# Shaping a Nanobody for Ribonuclease VapC

The target is the bacterial ribonuclease VapC.

Target sequence: MRYVLDSSAIIAYLWDERGAAVTDSLLSDRSLQCYAHAINICEVYYHLLRHSSEEDAEAVLTALLEAGLLLRSDMDTGMWKQAARFKSLGRIALADCFCLALAKRLDATVVTADRHEFEPLVAQGDAQPILFIR

Starting nanobody sequence: EVQLVESGGGLVQPGGSLRLSCAASGGTSSVRFMGWFRQAPGKEREFVAAIFWRSEGAAYADSVKGRFTISADNSKNTAYLQMNSLKPEDTAVYYCAKLGGIGNPDWGQGTLVTVSS

Modelled complex:
Amino acid sequence: MRYVLDSSAIIAYLWDERGAAVTDSLLSDRSLQCYAHAINICEVYYHLLRHSSEEDAEAVLTALLEAGLLLRSDMDTGMWKQAARFKSLGRIALADCFCLALAKRLDATVVTADRHEFEPLVAQGDAQPILFIR
Amino acid sequence: EVQLVESGGGLVQPGGSLRLSCAASGGTSSVRFMGWFRQAPGKEREFVAAIFWRSEGAAYADSVKGRFTISADNSKNTAYLQMNSLKPEDTAVYYCAKLGGIGNPDWGQGTLVTVSS
């Protein structure tokens, strides 16, 4: 019942990309808990700055939080060491390693649009379940 | 392509209320996040409120918090802005637009709200 969204899942939702309906259904279900790490929200924010405006970015962030997205900014020693362990496994962007570490901490399912980056980790046995939106 | 059309503007006295409508056409499944903006004469367009249609998460500019309420009705493909306790400073042309998309919103003609005694 707990989900951690990476930036790609949120961006797909905002830009109505393939898989957006999956993210929309998770955010629309009041019985579910959807989290995001601040580093992944930083990525969403900068994408909006590049393609729209800061006013638009602020509105989107505020609306996501009002919709019930639970922002986490965990950066204690245990968190970033766990992110480092995921990063050491290969070709995972550091920001997504924080998504994975947060999901492990919360016993949550990761939600992502980036199958190529995350799929190799399924075989490692250490990562939480992953929901690919596409 | 989704088109958003504003309506419901008019003349109202200070302290009064109006309800603006933003009707979507051409496919509502692609409108996930929309906002209301306003532009007073001689001023830049400014953000008023925004909503995610299905989850109904909403954001408001500080100047309208507690007075304006944004809502959505998916069965009618329409979003609403309920404006209460209107002030002369709320006088502007009000626009609705799809947010979170690439590039600038396609601004329409808007709907004029005049708050005057």

The structures and outcomes below all come from a structure prediction model and its scoring of the interface; none has been confirmed by experiment.

## CDR3 beside W15, and the centre of CDR2

The first design carried two substitutions, A58K in CDR2 and I102H in CDR3. It came out level with the parent in the prediction, so neither was carried forward. The binder's I102 had packed against W15 of the target, and H102 did the same. At position 58, alanine and lysine alike sat near the target's T62, A63 and E66 without making firm contact. The contacts hardly changed, which agrees with the unchanged result.

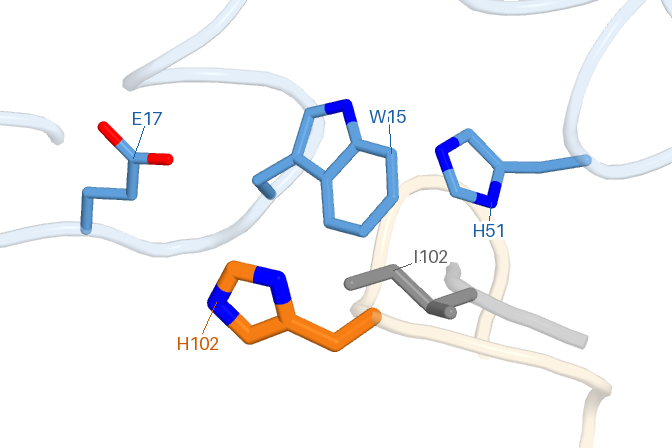
Close-up of I102H beside target residues W15, E17 and H51, with the old side chain in gray, the new one in orange and the target in blue. Each close-up shows one of several predicted models, with close polar atoms joined by dashes; the description keeps to bonds found in a majority of the models.

The next design made one substitution in the middle of CDR2, F52S. It underperformed the parent in silico, and F52 was kept. The phenylalanine had packed against four target residues, Y13, L14, A63 and L64, which lie on helices and form a largely hydrophobic surface. The model could not place S52 with confidence. Serine is small and polar, so it probably could not replace the hydrophobic contact that the ring had supplied.

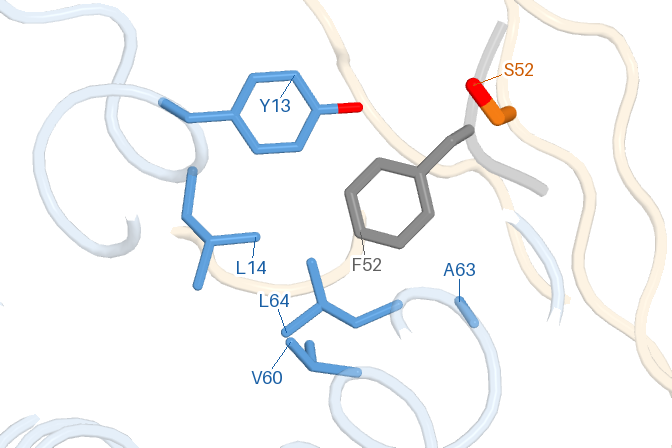
Close-up of F52S with target residues Y13, L14, V60, A63 and L64.

Position 102 was then changed again, this time by I102P. The substitution was predicted to improve binding, and P102 became part of the parent. Like the isoleucine before it, the proline packed against W15 of the target, so the contacts alone do not account for the gain. One possible reason lies within the binder: proline's ring restricts the backbone, which may help hold CDR3 in a suitable shape.

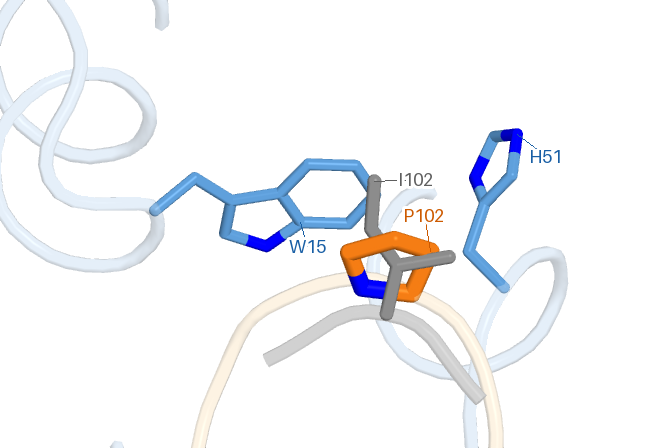
Close-up of I102P with target residues W15 and H51.

## Where CDR2 meets CDR1

G57S added a small polar side chain to CDR2. The modelled interaction got weaker, and G57 stayed. The glycine had lain close to the target's A63, E66 and A67 without settling firmly against any of them, whereas S57 packed on A67. Elsewhere in CDR2, the binder's R54 no longer packed against D24 of the target. Perhaps even a side chain as small as serine's took up room that the loop needed, though the contacts show only that one was gained and another lost.

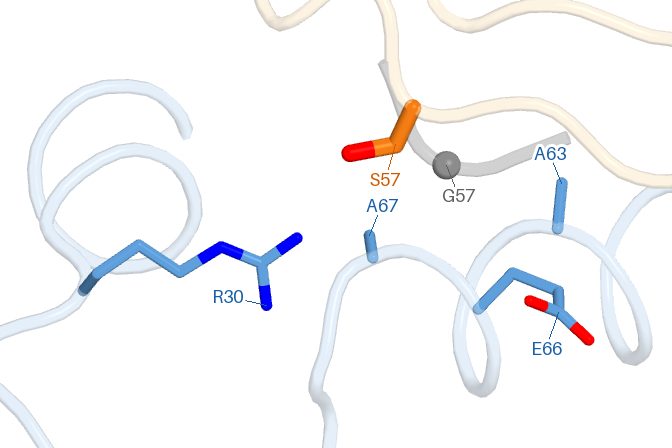
Close-up of G57S with target residues R30, A63, E66 and A67.

Two substitutions came together in the following design: F33Y in CDR1 and R54S in CDR2. The pair came out ahead of the parent in the prediction, and both were carried forward. F33 had packed on the target's A59, V60 and A63, while Y33 kept only V60. R54 had formed a salt bridge with D24 and packed against it; S54 made a hydrogen bond to the same aspartate. A backbone hydrogen bond between the binder's G103 and the target's H51 also disappeared. On paper this is a loss of contact, so the listed contacts do not explain the improvement, and the two effects cannot be separated.

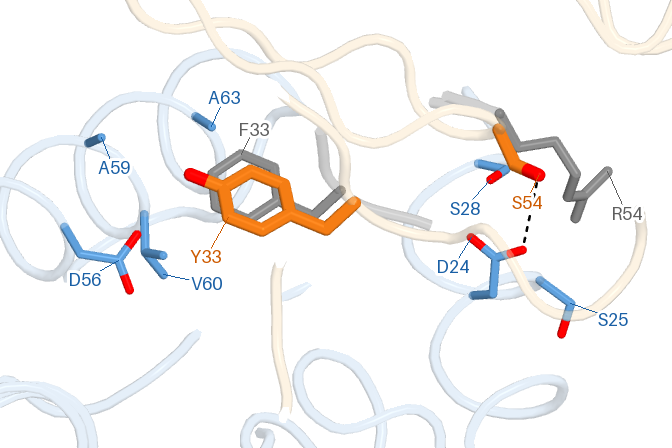
Close-up of F33Y and R54S with target residues D24, S25, S28, D56, A59, V60 and A63.

P102L returned to the CDR3 position that had already been changed to proline. Predicted binding was weaker, so P102 remained. In this parent the proline no longer had a steady contact with the target, yet L102 packed on W15. The extra hydrophobic contact evidently did not make up for losing the proline. That fits the earlier suggestion that proline matters for the shape of the loop more than for what it touches.

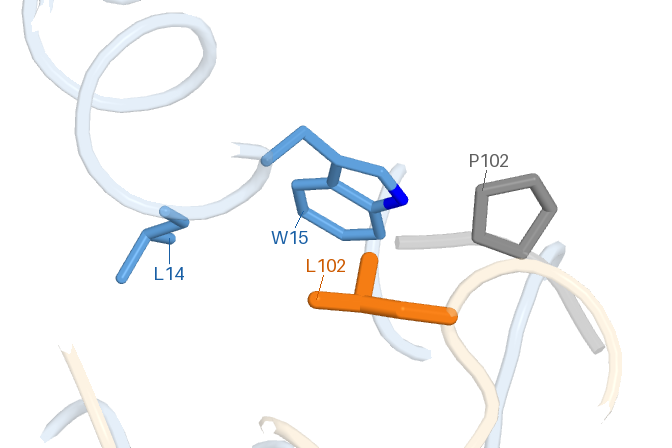
Close-up of P102L with target residues L14 and W15.

Y33F, a return to the original CDR1 residue, was next combined with S55Y in CDR2. This design fell far behind the parent in the prediction, and neither substitution was kept. F33 regained its packing on the target's A59, V60 and A63. S55 had only been near Y13, D24, L27, S28 and A67, whereas Y55 packed on L27, S28 and A67. Meanwhile, the binder's R32 stopped packing on D16. Tyrosine is much larger than serine and may have crowded this part of the interface, but the pair does not show which substitution did the harm.

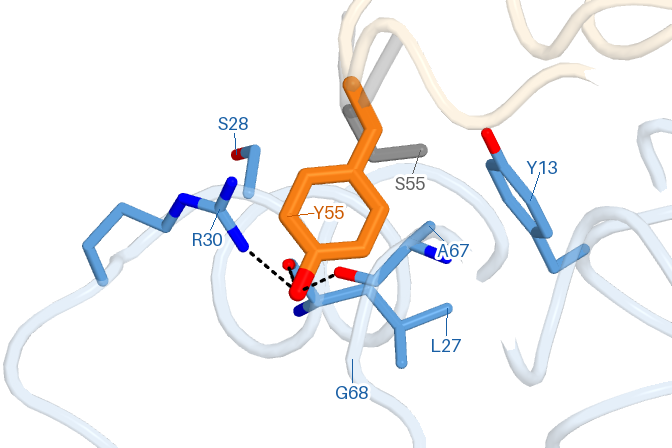
Close-up of S55Y with target residues Y13, L27, S28, R30, A67 and G68.

## The face of CDR2 and the floor of CDR1

A59S changed a CDR2 residue that sits against the target's A59 and T62. The prediction showed no real difference from the parent, and the alanine was retained. S59 packed on the same two target residues. The one reported loss was the packing of the binder's R32 on D16. Serine is only slightly larger than alanine, which may be why the exchange was tolerated.

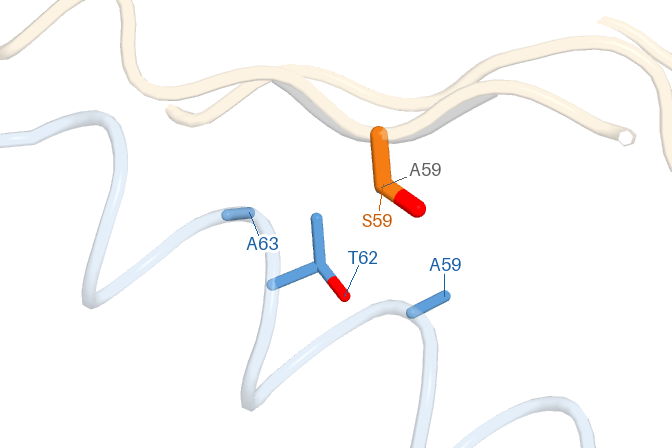
Close-up of A59S with target residues A59, T62 and A63.

The next design joined Y33G in CDR1 to G101V in CDR3. Binding was predicted to be impaired severely, and both positions stayed as they were. Y33 had packed on V60 of the target; glycine has no side chain with which to do so, and the model was unsure of its position. G101 had made no steady contact, and V101 could not be placed confidently either. Losing the aromatic ring at position 33 is a likely contributor, but the valine may also have played a part.

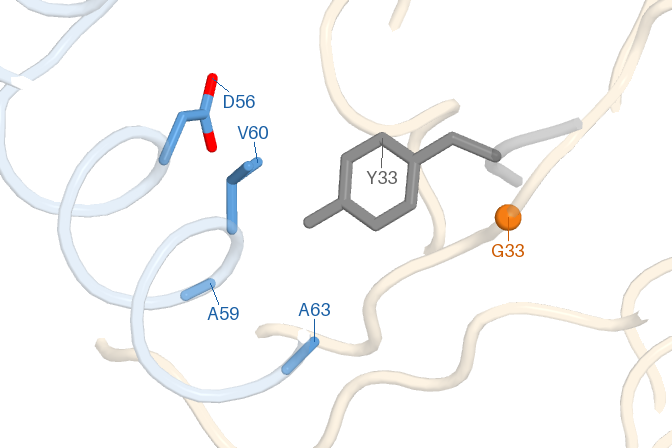
Close-up of Y33G with target residues D56, A59, V60 and A63.

S30Y in CDR1 and S55M in CDR2 were introduced together. The design underperformed its parent in silico, and both serines were kept. S30 had been near D16 without a firm contact, while the backbone of Y30 formed a hydrogen bond to that aspartate. M55 packed on the target's Y13, L27, S28 and A67, which S55 had only approached. Both positions gained contacts, yet the result was worse. Bulk at position 55 may again have been unwelcome, although S30Y cannot be ruled out as the cause.

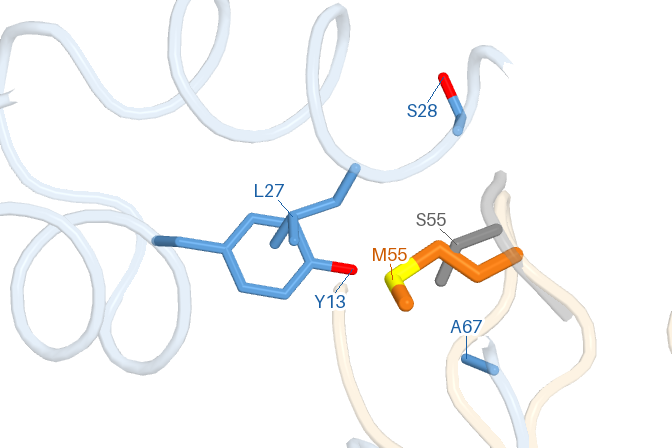
Close-up of S55M with target residues Y13, L27, S28 and A67.

F52W put a larger aromatic residue at the centre of CDR2. The modelled interaction became much weaker, and the phenylalanine stayed in place. F52 had packed on Y13, L14, A63 and L64 of the target, but the model found no reliable placement for W52. Tryptophan is aromatic too, so its greater size is the likelier problem: the space that holds a phenylalanine may be too small for it.

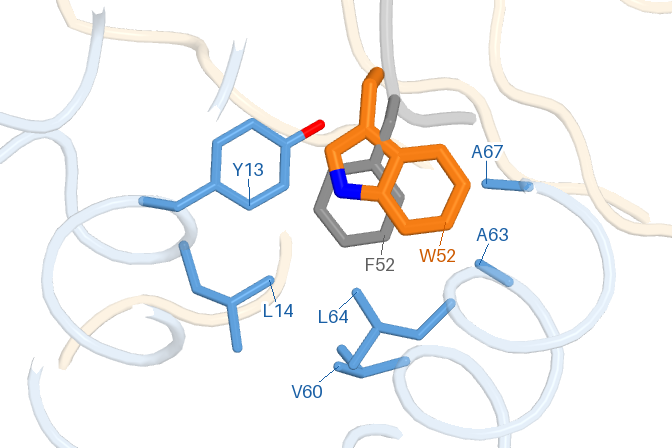
Close-up of F52W with target residues Y13, L14, V60, A63, L64 and A67.

## The D16 loop and the turn of CDR2

S29R in CDR1 was paired with W53L in CDR2. The design outperformed the parent in silico by a large margin, and both substitutions were carried forward. S29 had made no steady contact with the target. The side chain of R29 formed hydrogen bonds to the backbone of W15 and D16 and packed on D16, while R32 lost its own packing on that aspartate. Position 53 had no steady contact before or after. A positive arginine beside a negative aspartate offers a plausible reason for the gain, but W53L was never separated from it.

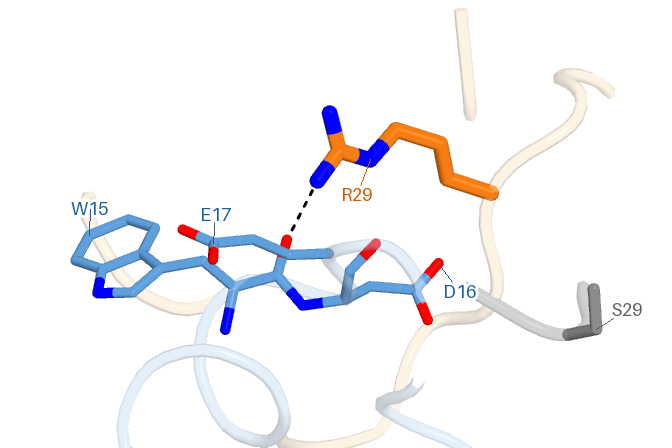
Close-up of S29R with target residues W15, D16 and E17, the old binder laid onto the new pose.

E56G altered a CDR2 residue that points away from any steady contact with the target. Even so, the design came out behind in the prediction, and E56 was kept. Neither the glutamate nor the glycine touched the target, so the contacts do not explain the result. Glycine makes a backbone more flexible, and a looser CDR2 is one possible cause.

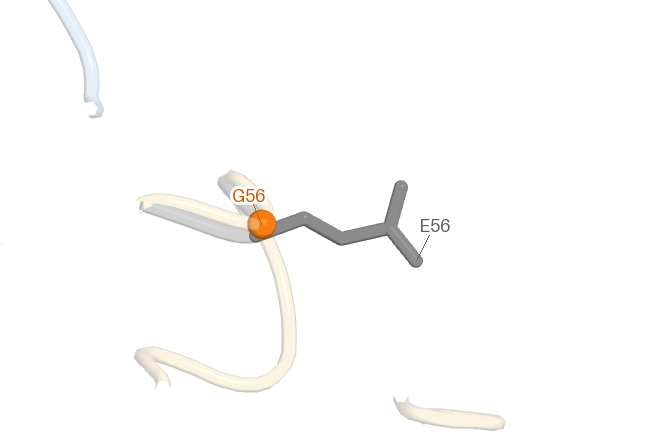
Close-up of E56G, where no target residue is close enough to be drawn.

A58K appeared again, now together with G100A in CDR3. Predicted binding was weaker than the parent's, and neither substitution was adopted. K58 once more lay near the target's T62, A63 and E66 without firm contact, just as A58 had. G100 had been near W15, S52 and D56; A100 was near L14 instead. P102 gained packing on W15, but the neighbouring L99 lost its packing on L14, W15 and L48. Those lost hydrophobic contacts are the likeliest explanation, though the pair does not prove that G100A caused them.

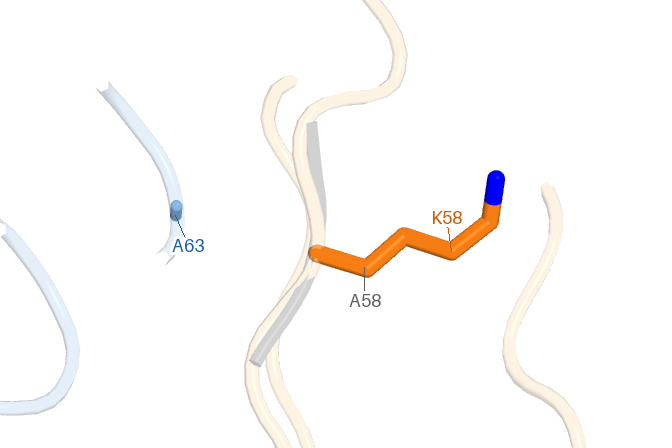
Close-up of A58K with target residue A63.

S54N exchanged one small polar residue in CDR2 for another. The two designs were practically level in the prediction, and serine was retained. S54 had made a hydrogen bond to D24 of the target. N54 kept it, added another to S28 and packed on D24, while the backbone of S55 also formed a hydrogen bond to S28. Both side chains are polar and uncharged, which may be why they were interchangeable here; the additional contacts brought no predicted benefit.

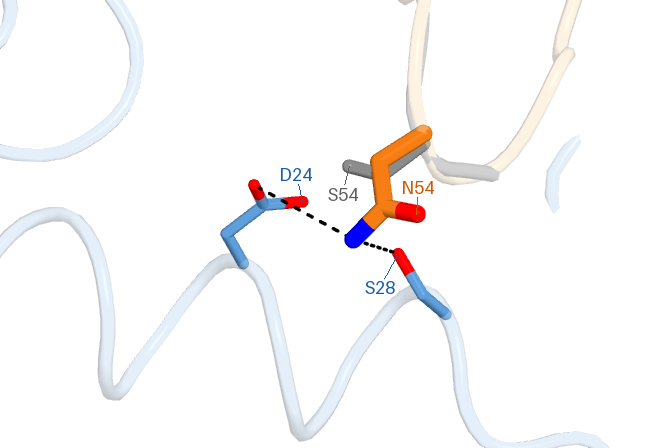
Close-up of S54N with target residues D24 and S28.

S30N in CDR1 was combined with F52I in CDR2. The design was predicted to bind far less well than the parent, and neither substitution was kept. In this parent the backbone of S30 had formed a hydrogen bond to D16, but N30 was merely close by. F52 had packed on Y13, L14, A63 and L64, of which I52 kept only Y13. R29 lost its hydrogen bond to the backbone of D16, and R32 its packing on A20. Isoleucine is smaller than phenylalanine and lacks a ring, so it probably filled the space less well, but S30N may share the blame.

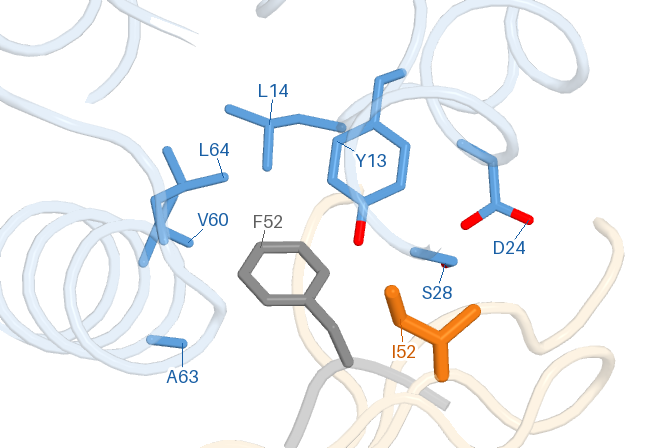
Close-up of F52I with target residues Y13, L14, D24, S28, V60, A63 and L64.

## The complete interface

The best design overall was the one that introduced S29R and W53L. Relative to the starting nanobody it carries S29R, F33Y, W53L, R54S and I102P, and its predicted binding is far stronger.

Final nanobody sequence: EVQLVESGGGLVQPGGSLRLSCAASGGTRSVRYMGWFRQAPGKEREFVAAIFLSSEGAAYADSVKGRFTISADNSKNTAYLQMNSLKPEDTAVYYCAKLGGPGNPDWGQGTLVTVSS

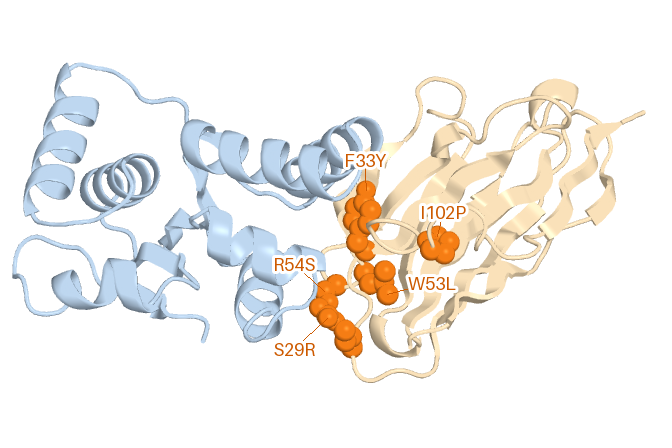
The whole final complex, with the target in pale blue, the binder in pale orange and the side chains that differ from the start shown as orange spheres.

## What this target wants from a binder

The predictions favor a hydrophobic centre with polar and charged groups around it. At the centre, position 52 needs a phenylalanine to meet the target's Y13, L14, A63 and L64. Serine, tryptophan and, in a pair, isoleucine all fared worse. Position 33 seems to need an aromatic ring against V60, with tyrosine the present choice, though every change there came with another. L99 adds hydrophobic contact with L14, W15 and L48, but was never varied itself.

Near the acidic residues D16 and D24, an arginine at position 29 is favored, with the doubt that W53L came with it. R32, also never varied, forms salt bridges with both aspartates. Position 54 suits a small polar residue, serine or asparagine.

Elsewhere, the predictions favor restraint. Proline is the best choice seen at position 102, glycine at 57 and glutamate at 56. Position 59 accepts alanine or serine. Large side chains at position 55 are best avoided, although both examples came in pairs. Above all, a new contact is not a gain in itself: several designs added contacts and were still predicted to bind less well.